Q: A tyrosine on a target loop, surrounded by nanobody side chains, marks this site on a cupin domain-containing protein from Eubacteriales.

The target is: MPYGQKIDAYQNPKEDFGDSEIYRAVQTDQIGCGLLKLEPGGTAGYDAGHQNADEVFYIVKGTARIHYPDTGRSVILHESEFIMNYRDRPHVVSNPGDETLILLFACCADR

The starting nanobody is: EVQLVESGGGLVQPGGSLRLSCAASGVTSDRYLMGWFRQAPGKGREFVATHLRTGTRGRTNYADSVKGRFTISRDNAGNSVYLQMNSLRAEDTAVYYCLFLPFSMDENVPPLQYWGQGTQVTVSS

Predicted complex (target, then binder):
Amino acid sequence: MPYGQKIDAYQNPKEDFGDSEIYRAVQTDQIGCGLLKLEPGGTAGYDAGHQNADEVFYIVKGTARIHYPDTGRSVILHESEFIMNYRDRPHVVSNPGDETLILLFACCADR
Amino acid sequence: EVQLVESGGGLVQPGGSLRLSCAASGVTSDRYLMGWFRQAPGKGREFVATHLRTGTRGRTNYADSVKGRFTISRDNAGNSVYLQMNSLRAEDTAVYYCLFLPFSMDENVPPLQYWGQGTQVTVSS
Repeated sequence: MPYGQKIDAYQNPKEDFGDSEIYRAVQTDQIGCGLLKLEPGGTAGYDAGHQNADEVFYIVKGTARIHYPDTGRSVILHESEFIMNYRDRPHVVSNPGDETLILLFACCADR
Repeated sequence: EVQLVESGGGLVQPGGSLRLSCAASGVTSDRYLMGWFRQAPGKGREFVATHLRTGTRGRTNYADSVKGRFTISRDNAGNSVYLQMNSLRAEDTAVYYCLFLPFSMDENVPPLQYWGQGTQVTVSS
């Protein structure tokens, strides 16, 4: 087996929801990751969180709002910023900016 | 100011059906999330279903515990969502709350989240 396998997530089949697209890069029994692409004003919808699995977001380009319905609070993330979404915490990701948002997500595998 | 009115709760036997309604007034945008959450006595508020509206488009999402039994839909003529609940079980007994969450095109304007007063659903023999 070669050491490491290069993956271009944009060459994988996309999950297209109109104003949001998901490009999955890695999916193993221990980790999943990919890219979320949101046009201005777009949203990924409600995410109930991952049971027993933490998730990290990283902003590749643009601006993200992470809204937490359980507290009613939001966080704004800009390029190069991280946020950790603790397991079981619901959230909604949206793009309040005027350019395309590209966000990396990485999550432990849900057991 | 947005106001939410839930209706359609009641008492039903196991296996029965109910249809919940949430009417939103004061809505000035066509980009928002509406949905249903429920709370049983002594428990936290649990996600049930959401409908995401972006203009004329809509996307639904469901908790695993209700997939295949509950259906969320939106009224095109107004800002109402409905939850059709089929094959009801005792564990569906709860107060059901409607959520309204608008989206902003301005990162400096935090969204105002609104909750309804709730409607009781009781599934009992």

How is it held?

A: Its framework, CDR1 and CDR2 gather around the target's Tyr46, while CDR3 lies across target Arg65 and His67. Numbering runs sequentially along each chain. All structures and binding outcomes here are computed, not measured.

Q: Each candidate swaps binder residues in the working design, the best so far. Take histidine in place of Leu101, which touches target His67 and Val92, with leucine in place of Met105, beside target Pro40 and Gly41. How does affinity compare?

A: It is predicted to fall far short, with no reliable placement on the target. Either swap could be responsible.

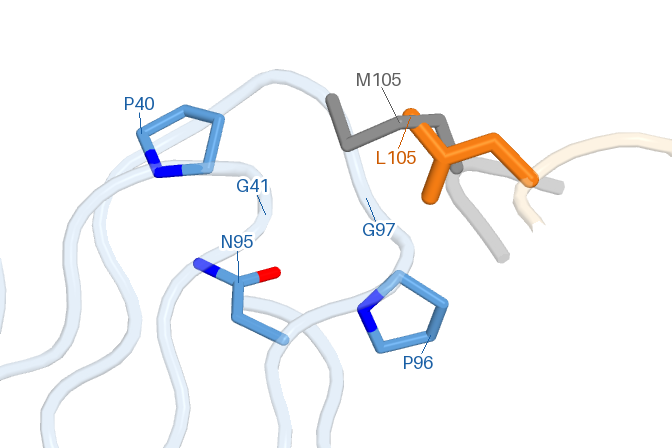
Leucine in place of Met105, overlaid on the earlier pose near target Pro40 and Gly41, with the old side chain gray, the new orange and the target blue. Throughout, dashed lines are the polar contacts of just the one model drawn; the text follows the consensus of the predictions, so the two can differ.

Q: Binder Gln113 hydrogen-bonds to target His67 and the Pro69 backbone. Is arginine in its place harmful or helpful?

A: Very harmful, by prediction, and the binding position becomes uncertain. The longer, charged side chain probably cannot reproduce the amide's bonds.

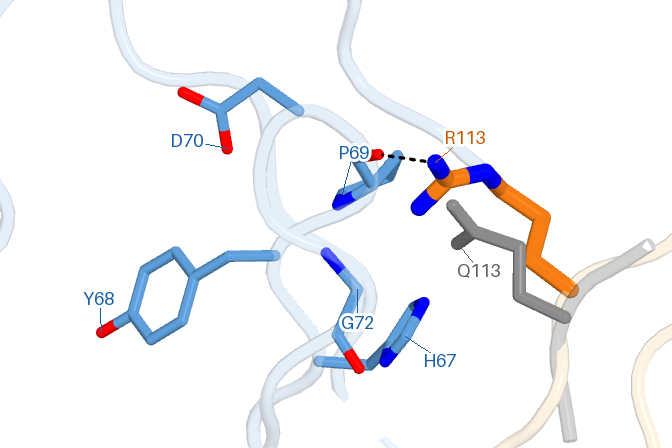
Arginine in place of Gln113, near target His67 and Pro69.

Q: Binder Arg31 forms a salt bridge with target Asp19, while Asn108 grazes target Arg65. Is binding lower or higher with tyrosine in place of Arg31 and aspartate in place of Asn108?

A: Much lower in the model, which finds no convincing arrangement. Losing the salt bridge may contribute.

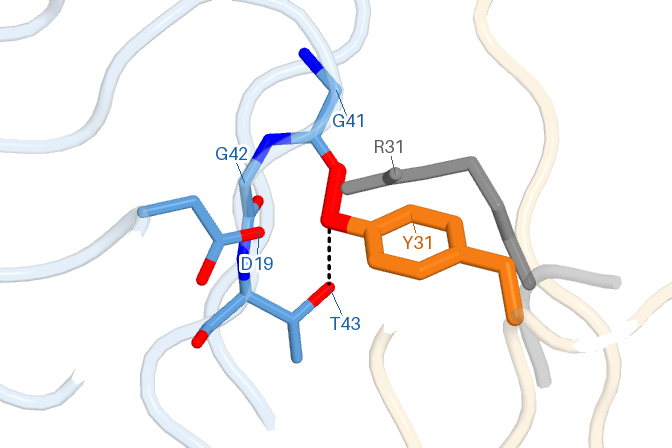
Tyrosine in place of Arg31, near target Asp19 and Gly41.

Q: True or false: with only tyrosine in place of Arg31, which also bonds to the target's Gly41 backbone, the nanobody binds less well.

A: True, as predicted, again without a dependable pose. Neutral tyrosine cannot complement Asp19's charge. The drop is smaller, suggesting Asp108 added harm.

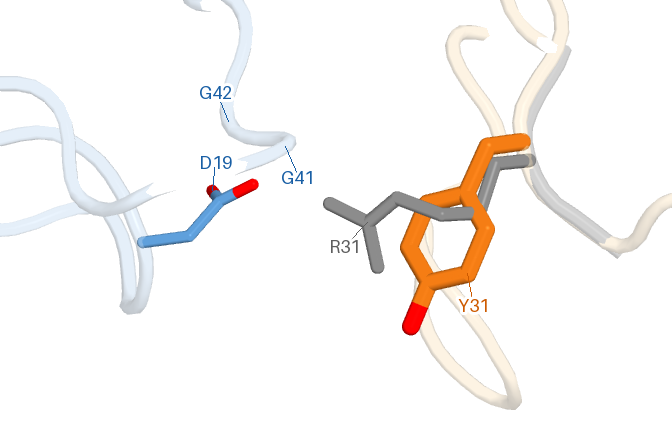
Tyrosine in place of Arg31, overlaid on the earlier pose near target Asp19 and Gly41.

Q: Binder Arg59 touches target Phe17 and bonds to Ser20 and the Thr43 backbone; Pro102 has no lasting contact. Does tyrosine in place of Arg59, with arginine in place of Pro102, improve binding?

A: Yes, predicted binding rises, and both swaps enter the working design. Tyr59 rests against target Phe17 and Gly18, while Arg102 finds no steady partner. Binder Phe103 now reaches target Arg65 and His67, and Ser104's backbone bonds to Arg65. Aromatic packing may help, or removing proline may let CDR3 resettle; neither swap is isolated.

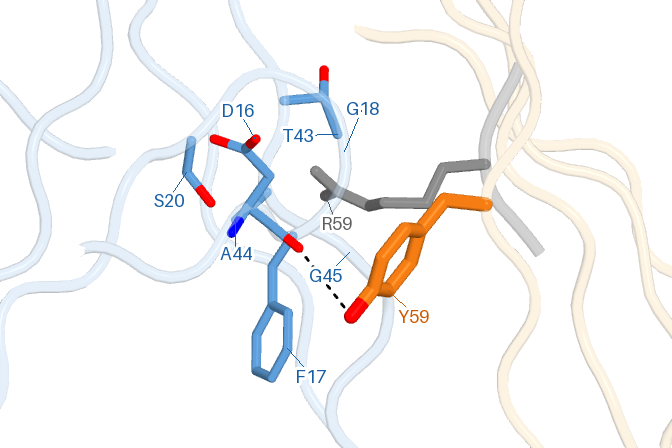
Tyrosine in place of Arg59, near target Phe17, Gly18 and Ser20.

Q: Binder Leu52 meets target Gly18 and Thr43, and Leu101 meets target His67. With arginine in place of Leu52 and tyrosine in place of Leu101, should we expect improvement?

A: No, expect a steep decline, with no trustworthy pose. Both replacements are larger and more polar, and either might fit poorly.

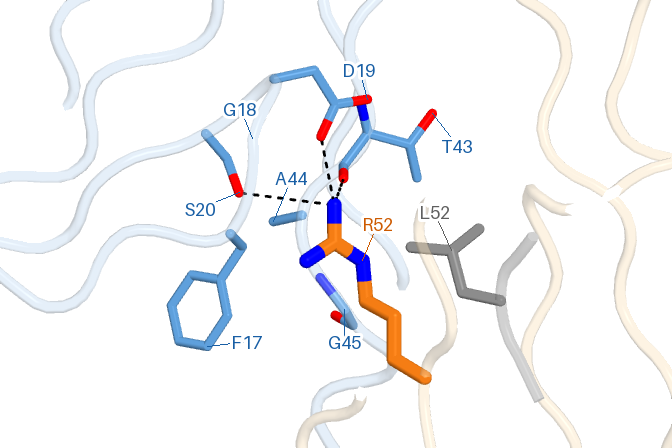
Arginine in place of Leu52, near target Gly18 and Thr43.

Q: Binder Glu107 lies against target Ile76 and Pro96, bonding to His78 and, through its backbone, Arg65. How does glutamine in its place compare?

A: Its predicted affinity falls short. Gln107 keeps the packing but loses the hydrogen bonds, suggesting that His78 prefers a carboxylate partner.

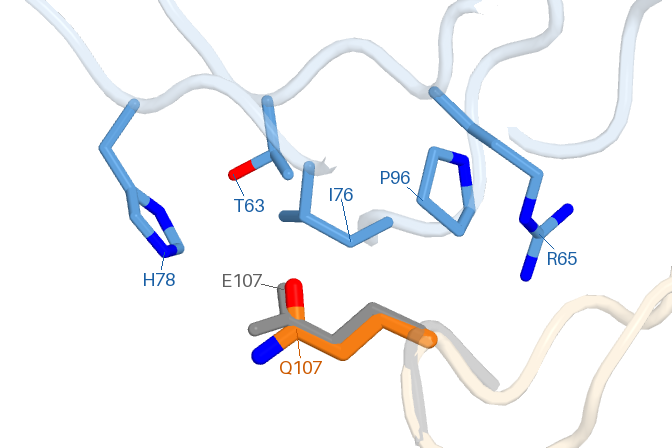
Glutamine in place of Glu107, near target Arg65, Ile76 and His78.

Q: Is histidine alone in place of Leu101, against target His67, harmful or helpful?

A: Very harmful, the model indicates. His101 still touches His67, but binder Phe103 loses target Arg65, His67 and Ser94. Leucine may support that neighboring ring in a way polar aromatics cannot, which would fit the earlier swaps here too.

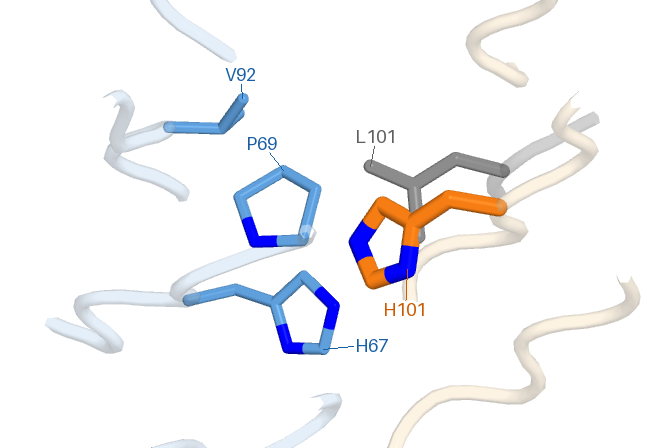
Histidine in place of Leu101, near target His67 and Val92.

Q: Binder Leu99 skims target Pro69, and Pro111 sits against target Arg65 and His67. Is binding lower or higher with tyrosine in place of Leu99 and threonine in place of Pro111?

A: Lower, as computed. Tyr99 hydrogen-bonds to His67 and Thr111 to Arg65, yet binder Phe103 again loses those target residues and Ser94. The new bonds apparently do not repay that packing.

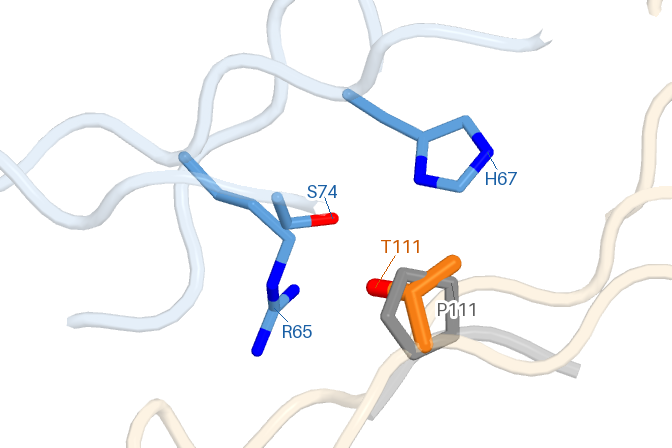
Threonine in place of Pro111, near target Arg65 and His67.

Q: True or false: with just alanine in place of Pro111, beside that same target pair, binding weakens.

A: False; predicted binding improves, and Ala111 joins the working design. It touches only His67, and binder Glu107 loses its backbone bond to Arg65. The contacts do not explain the gain, though a small, less rigid residue may ease the loop's fit.

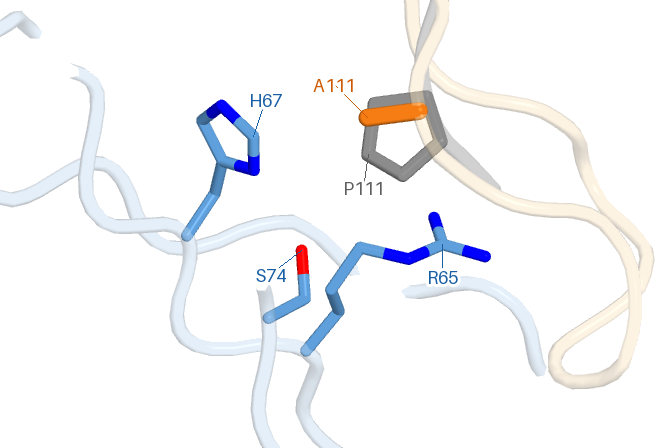
Alanine in place of Pro111, near target Arg65 and His67.

Q: Binder Ser104's backbone bonds to target Arg65, and Met105 covers target Pro40 and Gly41. Does alanine in place of each improve binding?

A: No, predicted binding stays about the same, so neither is kept. Ala104 retains the backbone bond, and Ala105 only brushes target Gly41 and Pro96. A new backbone bond between binder Asp106 and Pro96 may offset the lost packing.

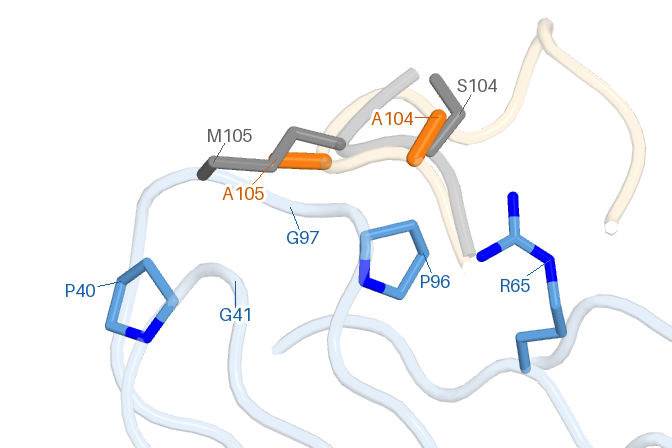
Alanine in place of Ser104 and Met105, near target Pro40, Gly41, Arg65 and Pro96.

Q: With only alanine in place of Met105, at target Pro40 and Gly41, should we expect improvement?

A: No, expect a decline. Ala105 again makes scant contact, and Asp106's extra bond does not appear. Methionine's reach seems useful, with Ala104 perhaps compensating in the paired candidate.

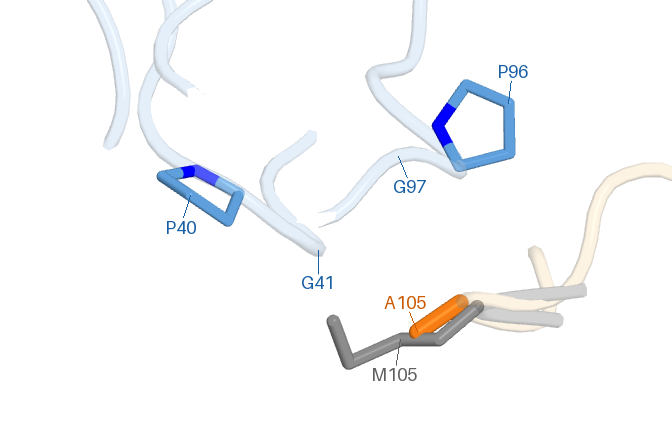
Alanine in place of Met105, near target Pro40 and Gly41.

Q: Binder Thr54 touches target Asp19. How does alanine in its place compare, together with alanine in place of Ser104, the backbone partner of target Arg65?

A: It is predicted to fall far short, with no credible placement. Ala104 was tolerated alongside Ala105, so suspicion leans toward Ala54, though it is not isolated.

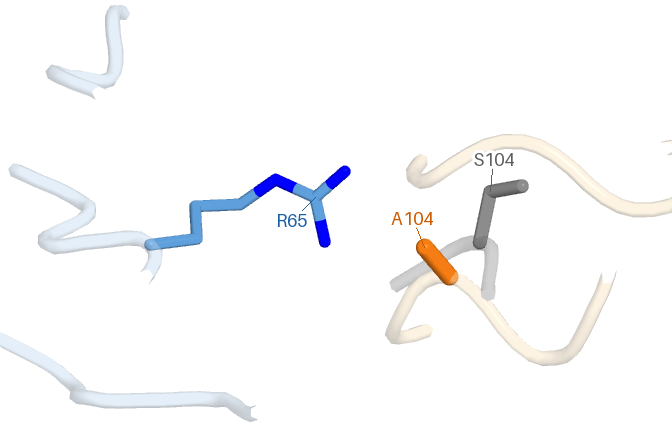
Alanine in place of Ser104, overlaid on the earlier pose near target Arg65.

Q: Is phenylalanine in place of Leu52, by target Gly18 and Thr43, with isoleucine in place of Thr54, by target Asp19, harmful or helpful?

A: Harmful, according to the prediction. Both new residues touch Asp19, Phe52 leaves Gly18, and binder Tyr59 loses target Gly45. Nonpolar bulk may sit poorly beside a carboxylate.

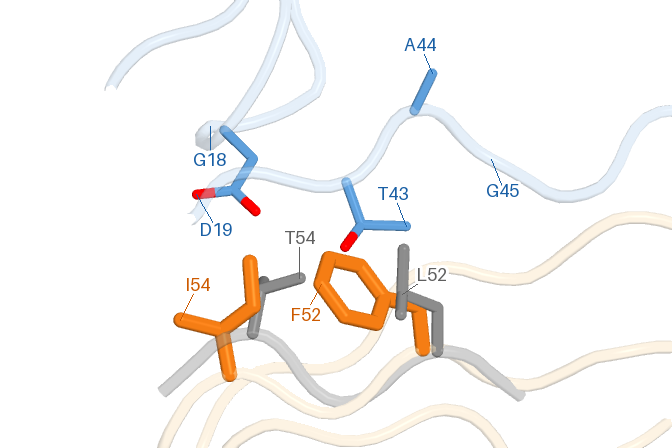
Phenylalanine in place of Leu52 and isoleucine in place of Thr54, near target Gly18, Asp19 and Thr43.

Q: Is binding lower or higher with lysine in place of Thr54, next to target Asp19?

A: Lower, in the model. Lys54 forms salt bridges with target Asp19 and Glu39, but binder Leu52 loses Gly18 and Tyr59 loses Gly45. Threonine's size and polarity may seat CDR2 in a way that added charge cannot replace.

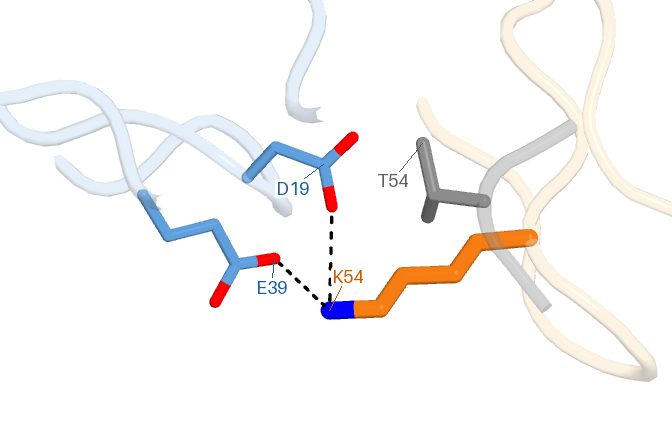
Lysine in place of Thr54, near target Asp19 and Glu39.

Q: Binder Tyr59 contacts target Phe17, Gly18 and Gly45, and Asp106's backbone bonds to target Arg65. True or false: isoleucine in place of Tyr59, with threonine in place of Asp106, weakens binding.

A: True; predicted binding is far weaker, and the pose is unresolved. Isoleucine may miss the ring's flat contact, or threonine may disturb CDR3.

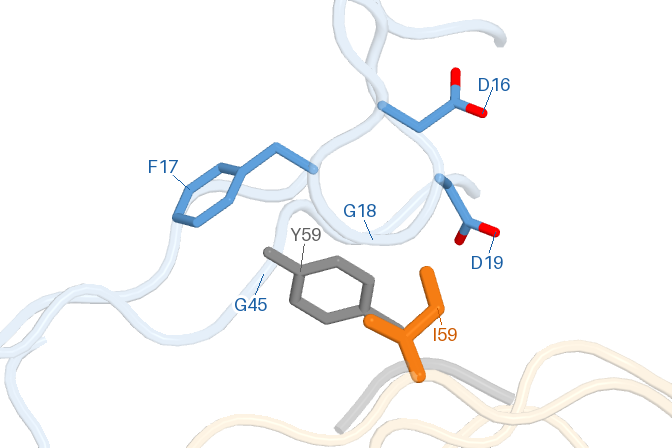
Isoleucine in place of Tyr59, overlaid on the earlier pose near target Phe17, Gly18 and Gly45.

Q: Which design is best overall?

A: The one carrying Tyr59, Arg102 and Ala111. It is predicted to bind far better than the start, with moderate confidence in its interface.

Its sequence is: EVQLVESGGGLVQPGGSLRLSCAASGVTSDRYLMGWFRQAPGKGREFVATHLRTGTRGYTNYADSVKGRFTISRDNAGNSVYLQMNSLRAEDTAVYYCLFLRFSMDENVPALQYWGQGTQVTVSS

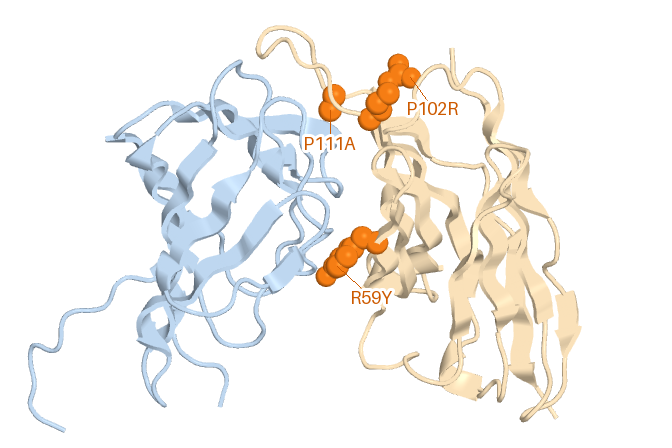
The final complex, with the target pale blue, the binder pale orange and side chains differing from the start as orange spheres.

Q: What does this target want from a binder?

A: The predictions favor a CDR3 that offers backbone bonds to target Arg65 and spreads Phe103 across Arg65, His67 and Val92. They favor leucine at binder position 101, a small alanine at 111 and methionine's reach at 105, with glutamate at 107 for target His78 and glutamine at 113 for target His67 and Pro69.

Elsewhere, they favor binder Arg31 paired with target Asp19, modestly sized Leu52 and Thr54, and Tyr59 against target Phe17, in company with Arg102. Framework Phe37 and Phe47 flank target Tyr46, though their importance is untested.

They disfavor polar rings at 101, extra bulk at 52 and 54, and new hydrogen bonds or salt bridges that come at the cost of existing packing.